# Mutations in a minibinder against NTP pyrophosphohydrolase

The target is NTP pyrophosphohydrolase.

Target sequence: MTTPTHIVQLNGFARSPLVDVARPYEDQIRFSVRRMDGAKLWAYSLWRAPDGADLLAEIPFSEEYIQCAGDAEGVTVEVRVVDEAGTAHQYTVGKPTGGDDAEPTETIRWDEGRHSTKVHPHEVFSLDEAADLFVAYYRDNHVPSDHTLREI

Starting minibinder: MKYLDSDELEELGYDLFDRFAKQLSAENRERFYRAFIRFLQVAAFSEYTAEEVEIILRYYFEEARQ

Computed backbone of the complex, before any changes:
């Protein structure tokens, strides 16, 4: 019997349970994220599966996830969290920093440039850095606590 | 270690699906098929070997057989 803990979603639509019976979840995440080219694969998400999720069942939507979008030139990372009152909040993730509140000068683009967002310099990740965050999220259901979160 | 391209993945995936599906009731075959299609959509971006695809699809098949 199999109870998946997370759902992979690609490009905002292709969704499947993440199963690690053949390959460790860490490798699967890194292999997928490193293929982001902003065109064929321009977004990667991990959603928390509900308790008792069934491998073969229809995949429900969840309120909590981590997602990224971009390509090898730069990736934005966002998390969605439900607080104790049941309210969902969404955040842009940033690298640990010495605390500069500079303007959001960086533009991240995806889906062949059809979409973009402005972020601060410390909110731009490489594919490898984003993959590290996703591996941590799979393990702990949150990003490492030393990262910044900017509500959006 | 040789990772499948998308054409190879699809071809192997359907060959394995057909082989496993013959062993399922109509109801369980439908459940297996829907899960198989979802897996294929994601697997194209996960760089699997042929051996890994078979292990994963057998895992889905065993779940569907119950």
């Amino acid at each position: 019997m199999t109870t998946p803990t997370h759902i992979v979603q690609l490009n905002g639509f292709a969704r499947s349970p993440l199963v690690d019976v053949a390959r460790p979840y860490e490798d699967q995440i890194r292999f997928s994220v490193r293929r982001m080219d902003g065109a064929k694969l321009w977004a990667y998400s991990l959603w928390r599966a509900p308790d008792g999720a069934d491998l073969l069942a229809e995949i429900p939507f969840s309120e909590e996830y981590i997602q990224c979008a971009g390509d090898a030139e730069g990736v934005t990372v966002e998390v969605r969290v439900v607080d104790e009152a049941g309210t969902a909040h969404q955040y842009t993730v940033g690298k640990p920093t010495g605390g500069d509140d500079a303007e959001p000068t960086e533009t991240i683009r995806w889906d062949e440039g059809r979409h973009s967002t402005k972020v601060h310099p410390h909110e731009v990740f490489s594919l490898d850095e984003a993959a590290d965050l996703f591996v941590a999220y799979y393990r702990d259901n949150h990003v490492p606590s030393d990262h910044t979160l900017r509500e959006i | 270690m040789k990772y499948l391209d998308s054409d190879e993945l699809e071809e192997l995936g359907y060959d394995l699906f057909d082989r496993f599906a013959k062993q399922l009731s109509a109801e369980n075959r439908e459940r297996f098929y829907r899960a198989f299609i979802r897996f294929l959509q994601v697997a194209a971006f996960s760089e699997y070997t042929a051996e890994e695809v078979e292990i994963i699809l057998r895992y889905y098949f065993e779940e569907a057989r119950q």

All structures and binding changes described here are computed from predicted interfaces, not measured.

Variant 1. The starting design, as the current lead, receives two mutations: A to G at position 35 and E to F at position 52. Binder A35, in the second helix, rests on target L56, while E52, in the third, lies against target A22 and forms a salt bridge with R23. The pair is expected to reduce affinity and is not kept. G35 hardly reaches L56, and F52 lies on A22 and R23 without a charge to pair with the arginine. Either loss could be responsible.

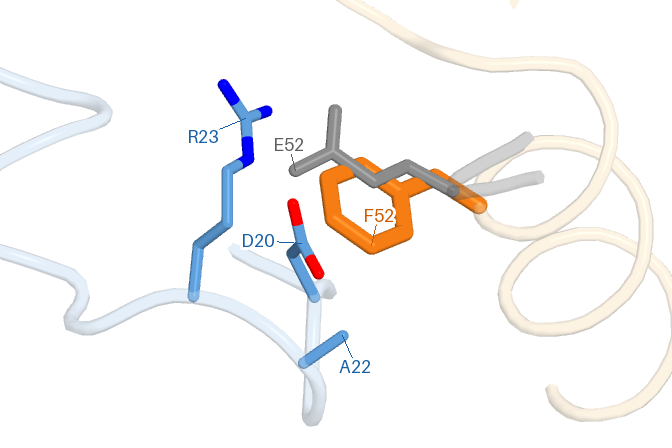
E to F at position 52 beside target D20, A22 and R23, with the old side chain gray, the new one orange and target residues blue. These views use one predicted model apiece and draw its polar contacts as dashes; the text counts only contacts that most of the models share.

Variant 2. The mutations are F to H at position 39, Q to I at 41, S to A at 46 and E to Q at 47. Binder F39 grazes target S16, and Q41 rests on A14. In the binder's loop, S46 hydrogen-bonds to target S32, E47 pairs with R35 and leans on F31, and both make backbone hydrogen bonds with R23. The modelled interface deteriorates sharply, and no reliable binding pose emerges. Removing the loop's hydroxyl and charge may contribute, but the mutations cannot be separated.

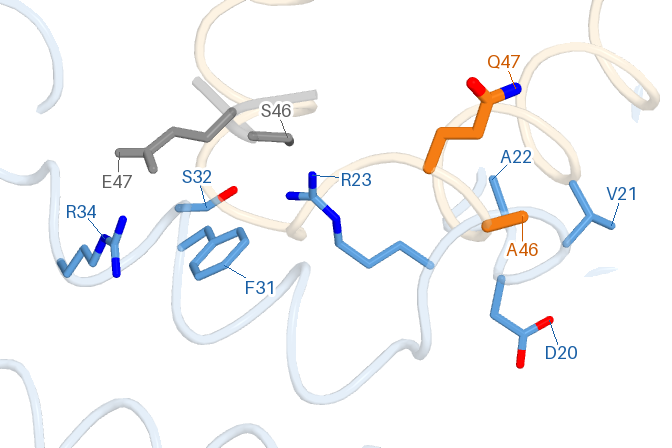
E to Q at position 47 and S to A at 46, overlaid on the earlier design's pose near target R23, F31 and S32.

Variant 3. Position 38 changes from R to N. The binder's arginine hydrogen-bonds to the backbone of target L56 and A57 and lies against I59. Predicted affinity is essentially unchanged, and the current lead stays. N38 settles on target S16 instead, which suggests that the arginine's long reach is dispensable.

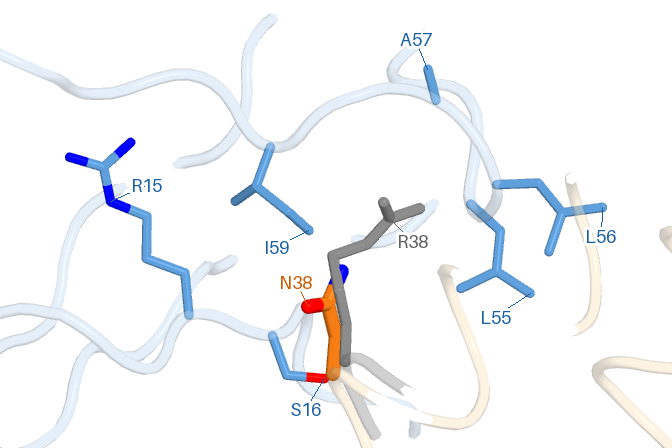
R to N at position 38, with target S16, L56, A57 and I59.

Variant 4. This variant combines Y to L at position 48, E to R at 52, E to I at 63 and A to M at 64. Binder Y48 lies on target R23 and hydrogen-bonds to Q28, and E52 pairs with R23. Binder E63 touches target L55 and L56 near the like-charged D54, while A64 only brushes L56. The modelled interface deteriorates, so the set is dropped. I63 and M64 both contact L56, but L48 has no stable partner and R52 brings a positive charge next to R23. Repulsion and lost polar contacts plausibly outweigh any added packing.

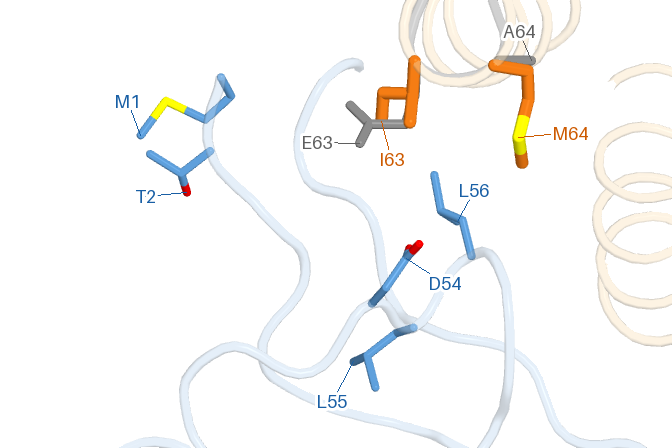
E to I at position 63 and A to M at 64, near target D54, L55 and L56.

Variant 5. The binder takes R to Q at position 31, F to I at 39, F to H at 45 and E to A at 47. Its R31 pairs with target D54 and rests on L56, F39 skims S16, F45 nestles against L10, K40 and L41, and E47 pairs with R35. This combination is expected to reduce affinity greatly, and it yields no dependable pose. Salt-bridging charges disappear while a hydrophobic ring becomes polar, so several causes are possible.

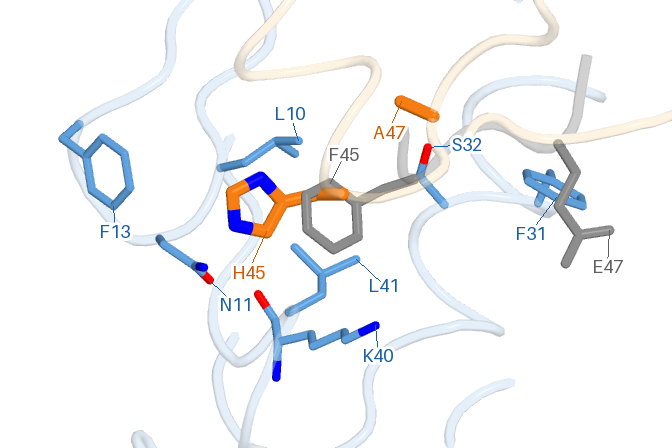
F to H at position 45 and E to A at 47, with target L10, F31, K40 and L41.

Variant 6. The mutations are F to Q at position 45, E to D at 52, I to K at 55 and Y to D at 59. Binder F45 sits against target L10, K40 and L41, E52 against A22 and R23, and I55 against V21 and A22. Binder Y59 covers target T2, V19, V21 and L55 and hydrogen-bonds to T2. A large loss of affinity is predicted. Q45 keeps L10 and hydrogen-bonds to R35, D52 still pairs with R23, and K55 touches V21, but D59 holds nothing steadily. Putting polar groups on largely nonpolar surfaces probably accounts for much of the loss.

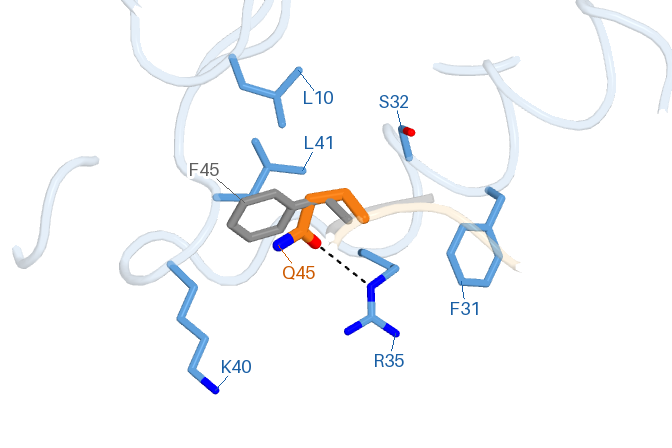
F to Q at position 45, with target L10, R35, K40 and L41.

Variant 7. The only mutation is E to G at position 52, whose glutamate rests on target A22 and pairs with R23. The modelled interface deteriorates severely. G52 scarcely touches target V21, and a new salt bridge from binder E47 to R23 does not compensate. The glutamate evidently matters, probably for both charge and packing, although glycine may also loosen the helix.

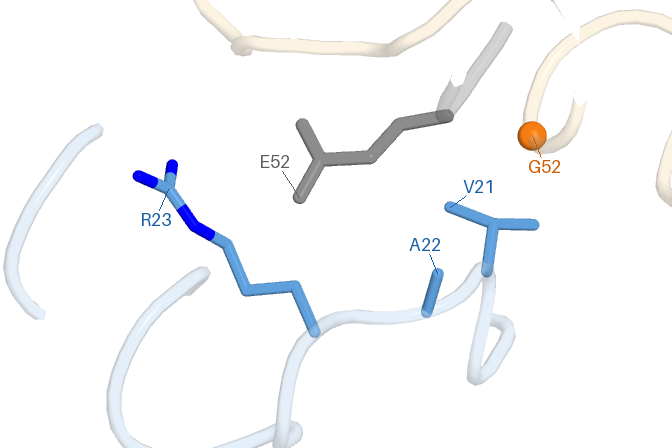
E to G at position 52, beside target V21, A22 and R23.

Variant 8. Here the binder carries R to T at position 38, T to Y at 49, E to Y at 52 and Y to M at 60. Its R38 bonds to the backbone of target L56 and A57, T49 grazes R23, E52 pairs with R23, and Y60 lies on L55 and L56. Expected affinity falls steeply, with no trustworthy pose to inspect. Losing E52 is a plausible contributor given variant 7, but the other mutations may share the blame.

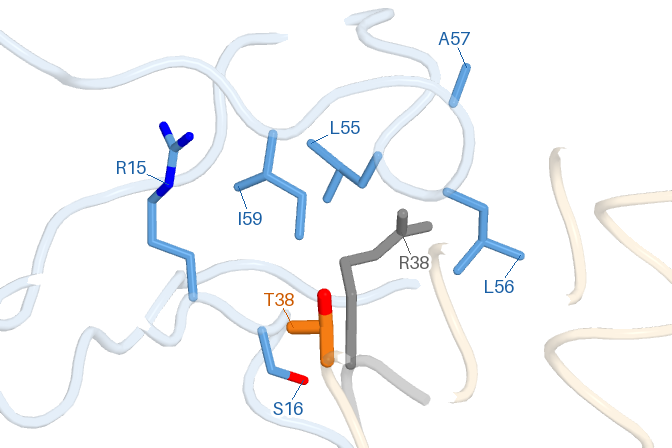
R to T at position 38, near target S16, L56, A57 and I59.

Variant 9. Position 60 goes from Y to R, replacing a binder ring that lies on target L55 and L56. The mutation is expected to reduce affinity and is set aside. R60 makes only glancing contact with target P17, V19 and L56, and neighbouring binder Y59 loses L55. A flexible, charged side chain seems a poor cover for these leucines.

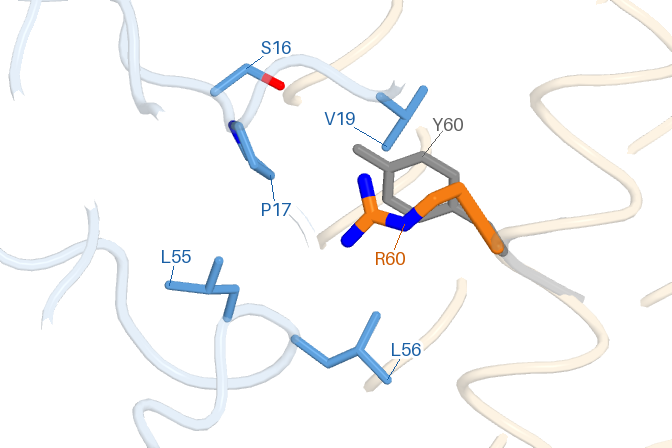
Y to R at position 60, with target P17, V19, L55 and L56.

Variant 10. The mutation is A to H at position 35, where the binder's methyl group meets target L56. The modelled interface deteriorates. H35 touches L56 and hydrogen-bonds to its backbone, but binder R38 loses its bonds to L56 and A57, and Y59 loses L55. Because R38 proved replaceable in variant 3, a broader disturbance of packing by the larger ring is the likelier explanation.

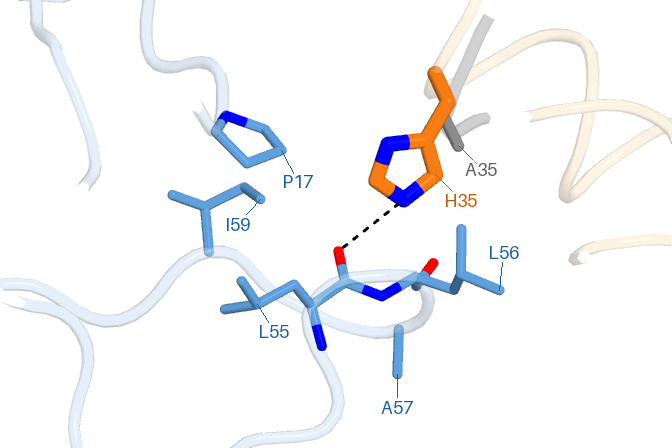
A to H at position 35, near target L55, L56 and A57.

Variant 11. The binder's last residue, which just brushes target M1, changes from Q to T at position 66. The modelled interface holds level, and the current lead is retained. T66 has no lasting target contact, consistent with a terminus that contributes little.

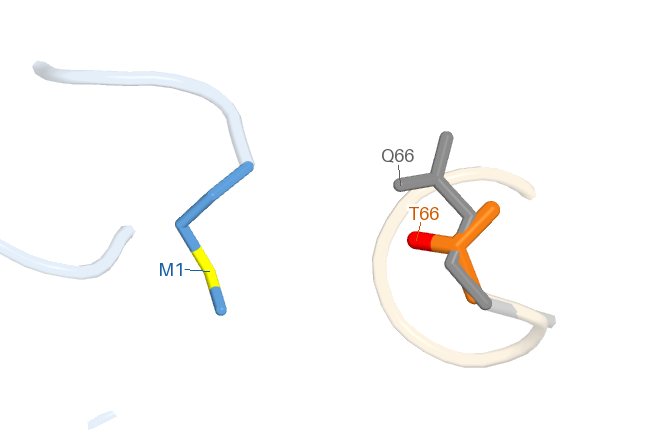
Q to T at position 66, with target M1.

Variant 12. This variant pairs D to T at position 5 with Q to D at 41. Binder D5 has no regular contact with the target, and Q41 rests on target A14. No appreciable change in affinity is predicted, and neither mutation is kept. T5 remains unengaged, while D41 hardly reaches A14. Binder F45 and S46 also lose hydrogen bonds with target S32, and the contacts do not explain why this costs so little.

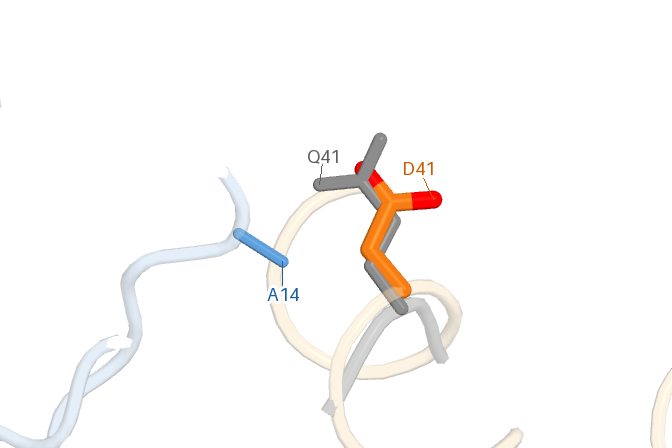
Q to D at position 41, beside target A14.

Variant 13. The mutations are R to Y at position 38 and I to F at 55. Binder R38 reaches target L56, A57 and I59, while I55 sits on V21 and A22. Together they are expected to reduce affinity, leaving the current lead in place. Y38 only skims target R15 and S16, F55 only skims M1, and binder I56 and Y59 lose A22 and V19, respectively. One or both rings may be too bulky to seat properly.

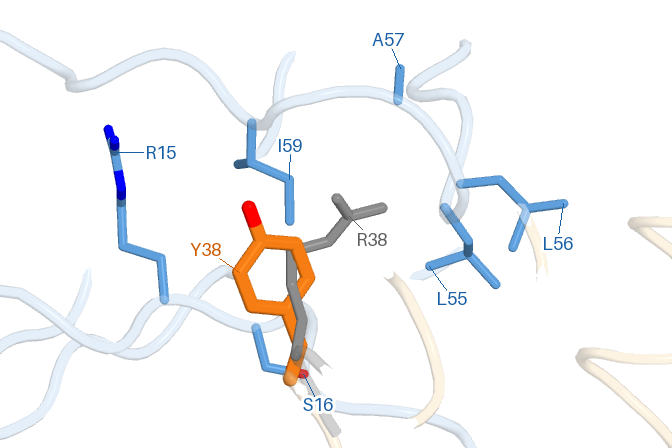
R to Y at position 38, with target R15, S16, L56 and A57.

Variant 14. The binder receives Q to M at position 41 and S to T at 46. Its Q41 rests on target A14, and S46 hydrogen-bonds to S32 and, through the backbone, to R23. The modelled interface improves, and this variant becomes the current lead. M41 spans target F13 and A14, while T46 preserves serine's hydrogen bonds and adds contact with Q28. Extra nonpolar surface with the hydroxyl intact probably helps, though neither mutation can be credited alone.

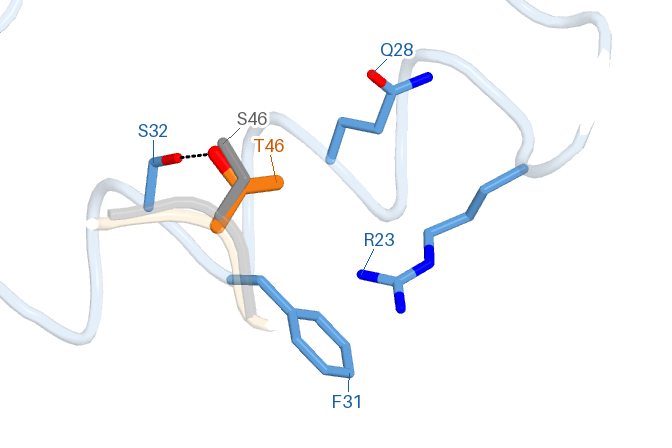
S to T at position 46, with target R23, Q28, F31 and S32.

Variant 15. The current lead, now carrying M41 and T46, undergoes F to L at position 45. The binder's ring lies against target L10, K40 and L41, and its backbone hydrogen-bonds to S32. A steep drop in affinity is predicted, and no convincing pose is found. With these neighbours, leucine may be unable to fill the space that the ring occupies.

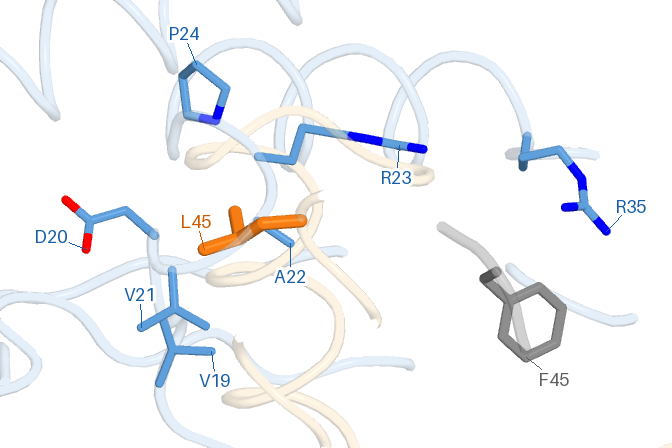
F to L at position 45, overlaid on the earlier design's pose, with target V21, A22, R23 and R35.

Variant 16. The mutations are Y to K at position 3, E to L at 47, E to L at 52 and Y to R at 60. Binder Y3 touches target F31, E47 pairs with R35, E52 pairs with R23, and Y60 rests on L55. The modelled interface deteriorates drastically, leaving the pose uncertain. The individual costs are unknown, but removing both acids and repeating the mutation of variant 9 could readily explain the result.

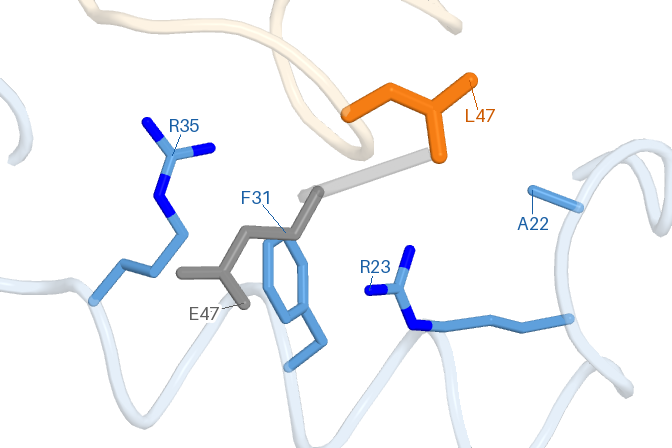
E to L at position 47, near target R23, F31 and R35.

Variant 17. Position 47 changes from E to D. The binder's glutamate lies against target F31 and R35, forms a salt bridge with R35 and makes a backbone hydrogen bond with R23. The mutation is expected to enhance affinity and joins the current lead. D47 keeps the salt bridge, the backbone bond and the F31 contact, while binder A44 gains a backbone hydrogen bond with R35. The shorter acid may let the loop sit more snugly against this arginine.

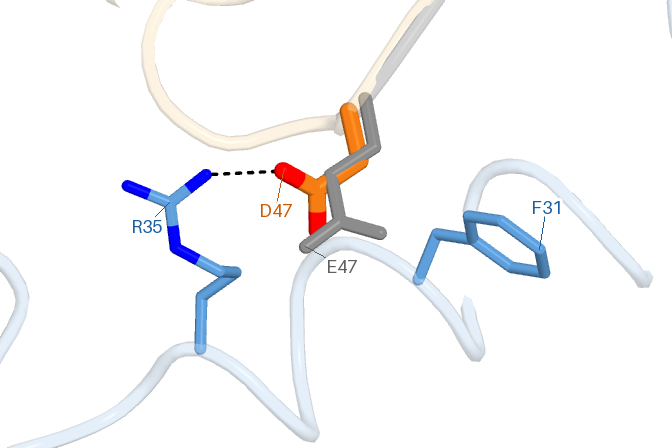
E to D at position 47, with target F31 and R35.

Variant 18. The current lead takes R to N at position 38, M to S at 41, F to L at 45 and I to L at 55. Binder R38 contacts target L56, A57 and I59 and now also pairs with E58. Binder M41 covers target F13 and A14, F45 meets L10, K40 and L41, and I55 rests on V21 and A22. The modelled interface improves, and the whole set is carried forward. N38 lies on target S16, S41 on A14, L45 on L10, N11 and F13, and L55 on A22, while binder V42 gains A14 and R15. Given variant 15, leucine at 45 appears to depend on its surroundings. Smaller residues at 38 and 41 may let the helix settle along the target's strand, but no variant isolates that effect.

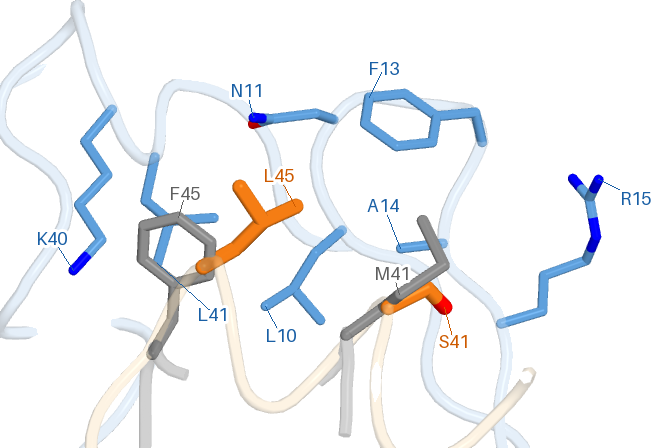
F to L at position 45 and M to S at 41, with target L10, N11, F13 and A14.

Variant 18 is the best design overall, with a confidently modelled interface and far higher predicted affinity than the start. It carries N38, S41, L45, T46, D47 and L55.

Final minibinder: MKYLDSDELEELGYDLFDRFAKQLSAENRERFYRAFINFLSVAALTDYTAEEVELILRYYFEEARQ

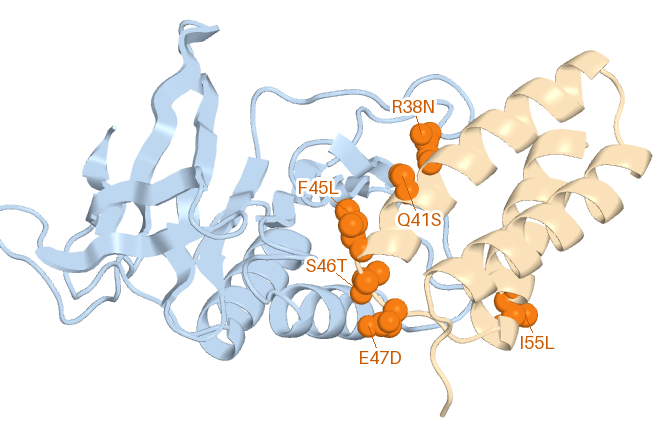
The final complex, with the target pale blue, the binder pale orange and side chains that differ from the start as orange spheres.

The predictions favor acids facing the target's arginines: glutamate at binder position 52 for R23, and aspartate at 47 for R35. Beside them, threonine at 46 supplies a hydroxyl for target S32. Binder R31 pairs with target D54, although its contribution is never tested alone.

The favored packing is largely nonpolar. Binder L55, I56 and Y59 cover target V19, V21 and A22, and Y60 lies on target L56. Along the target's stretch from L10 to S16, the preferred arrangement is compact N38 and S41 with hydrophobic V42 and L45, taken as a set. The predictions argue against removing the acids at 47 and 52, placing charges on the hydrophobic face of the third helix, putting histidine at 35, or exchanging the ring at 45 for leucine without regard to its neighbours.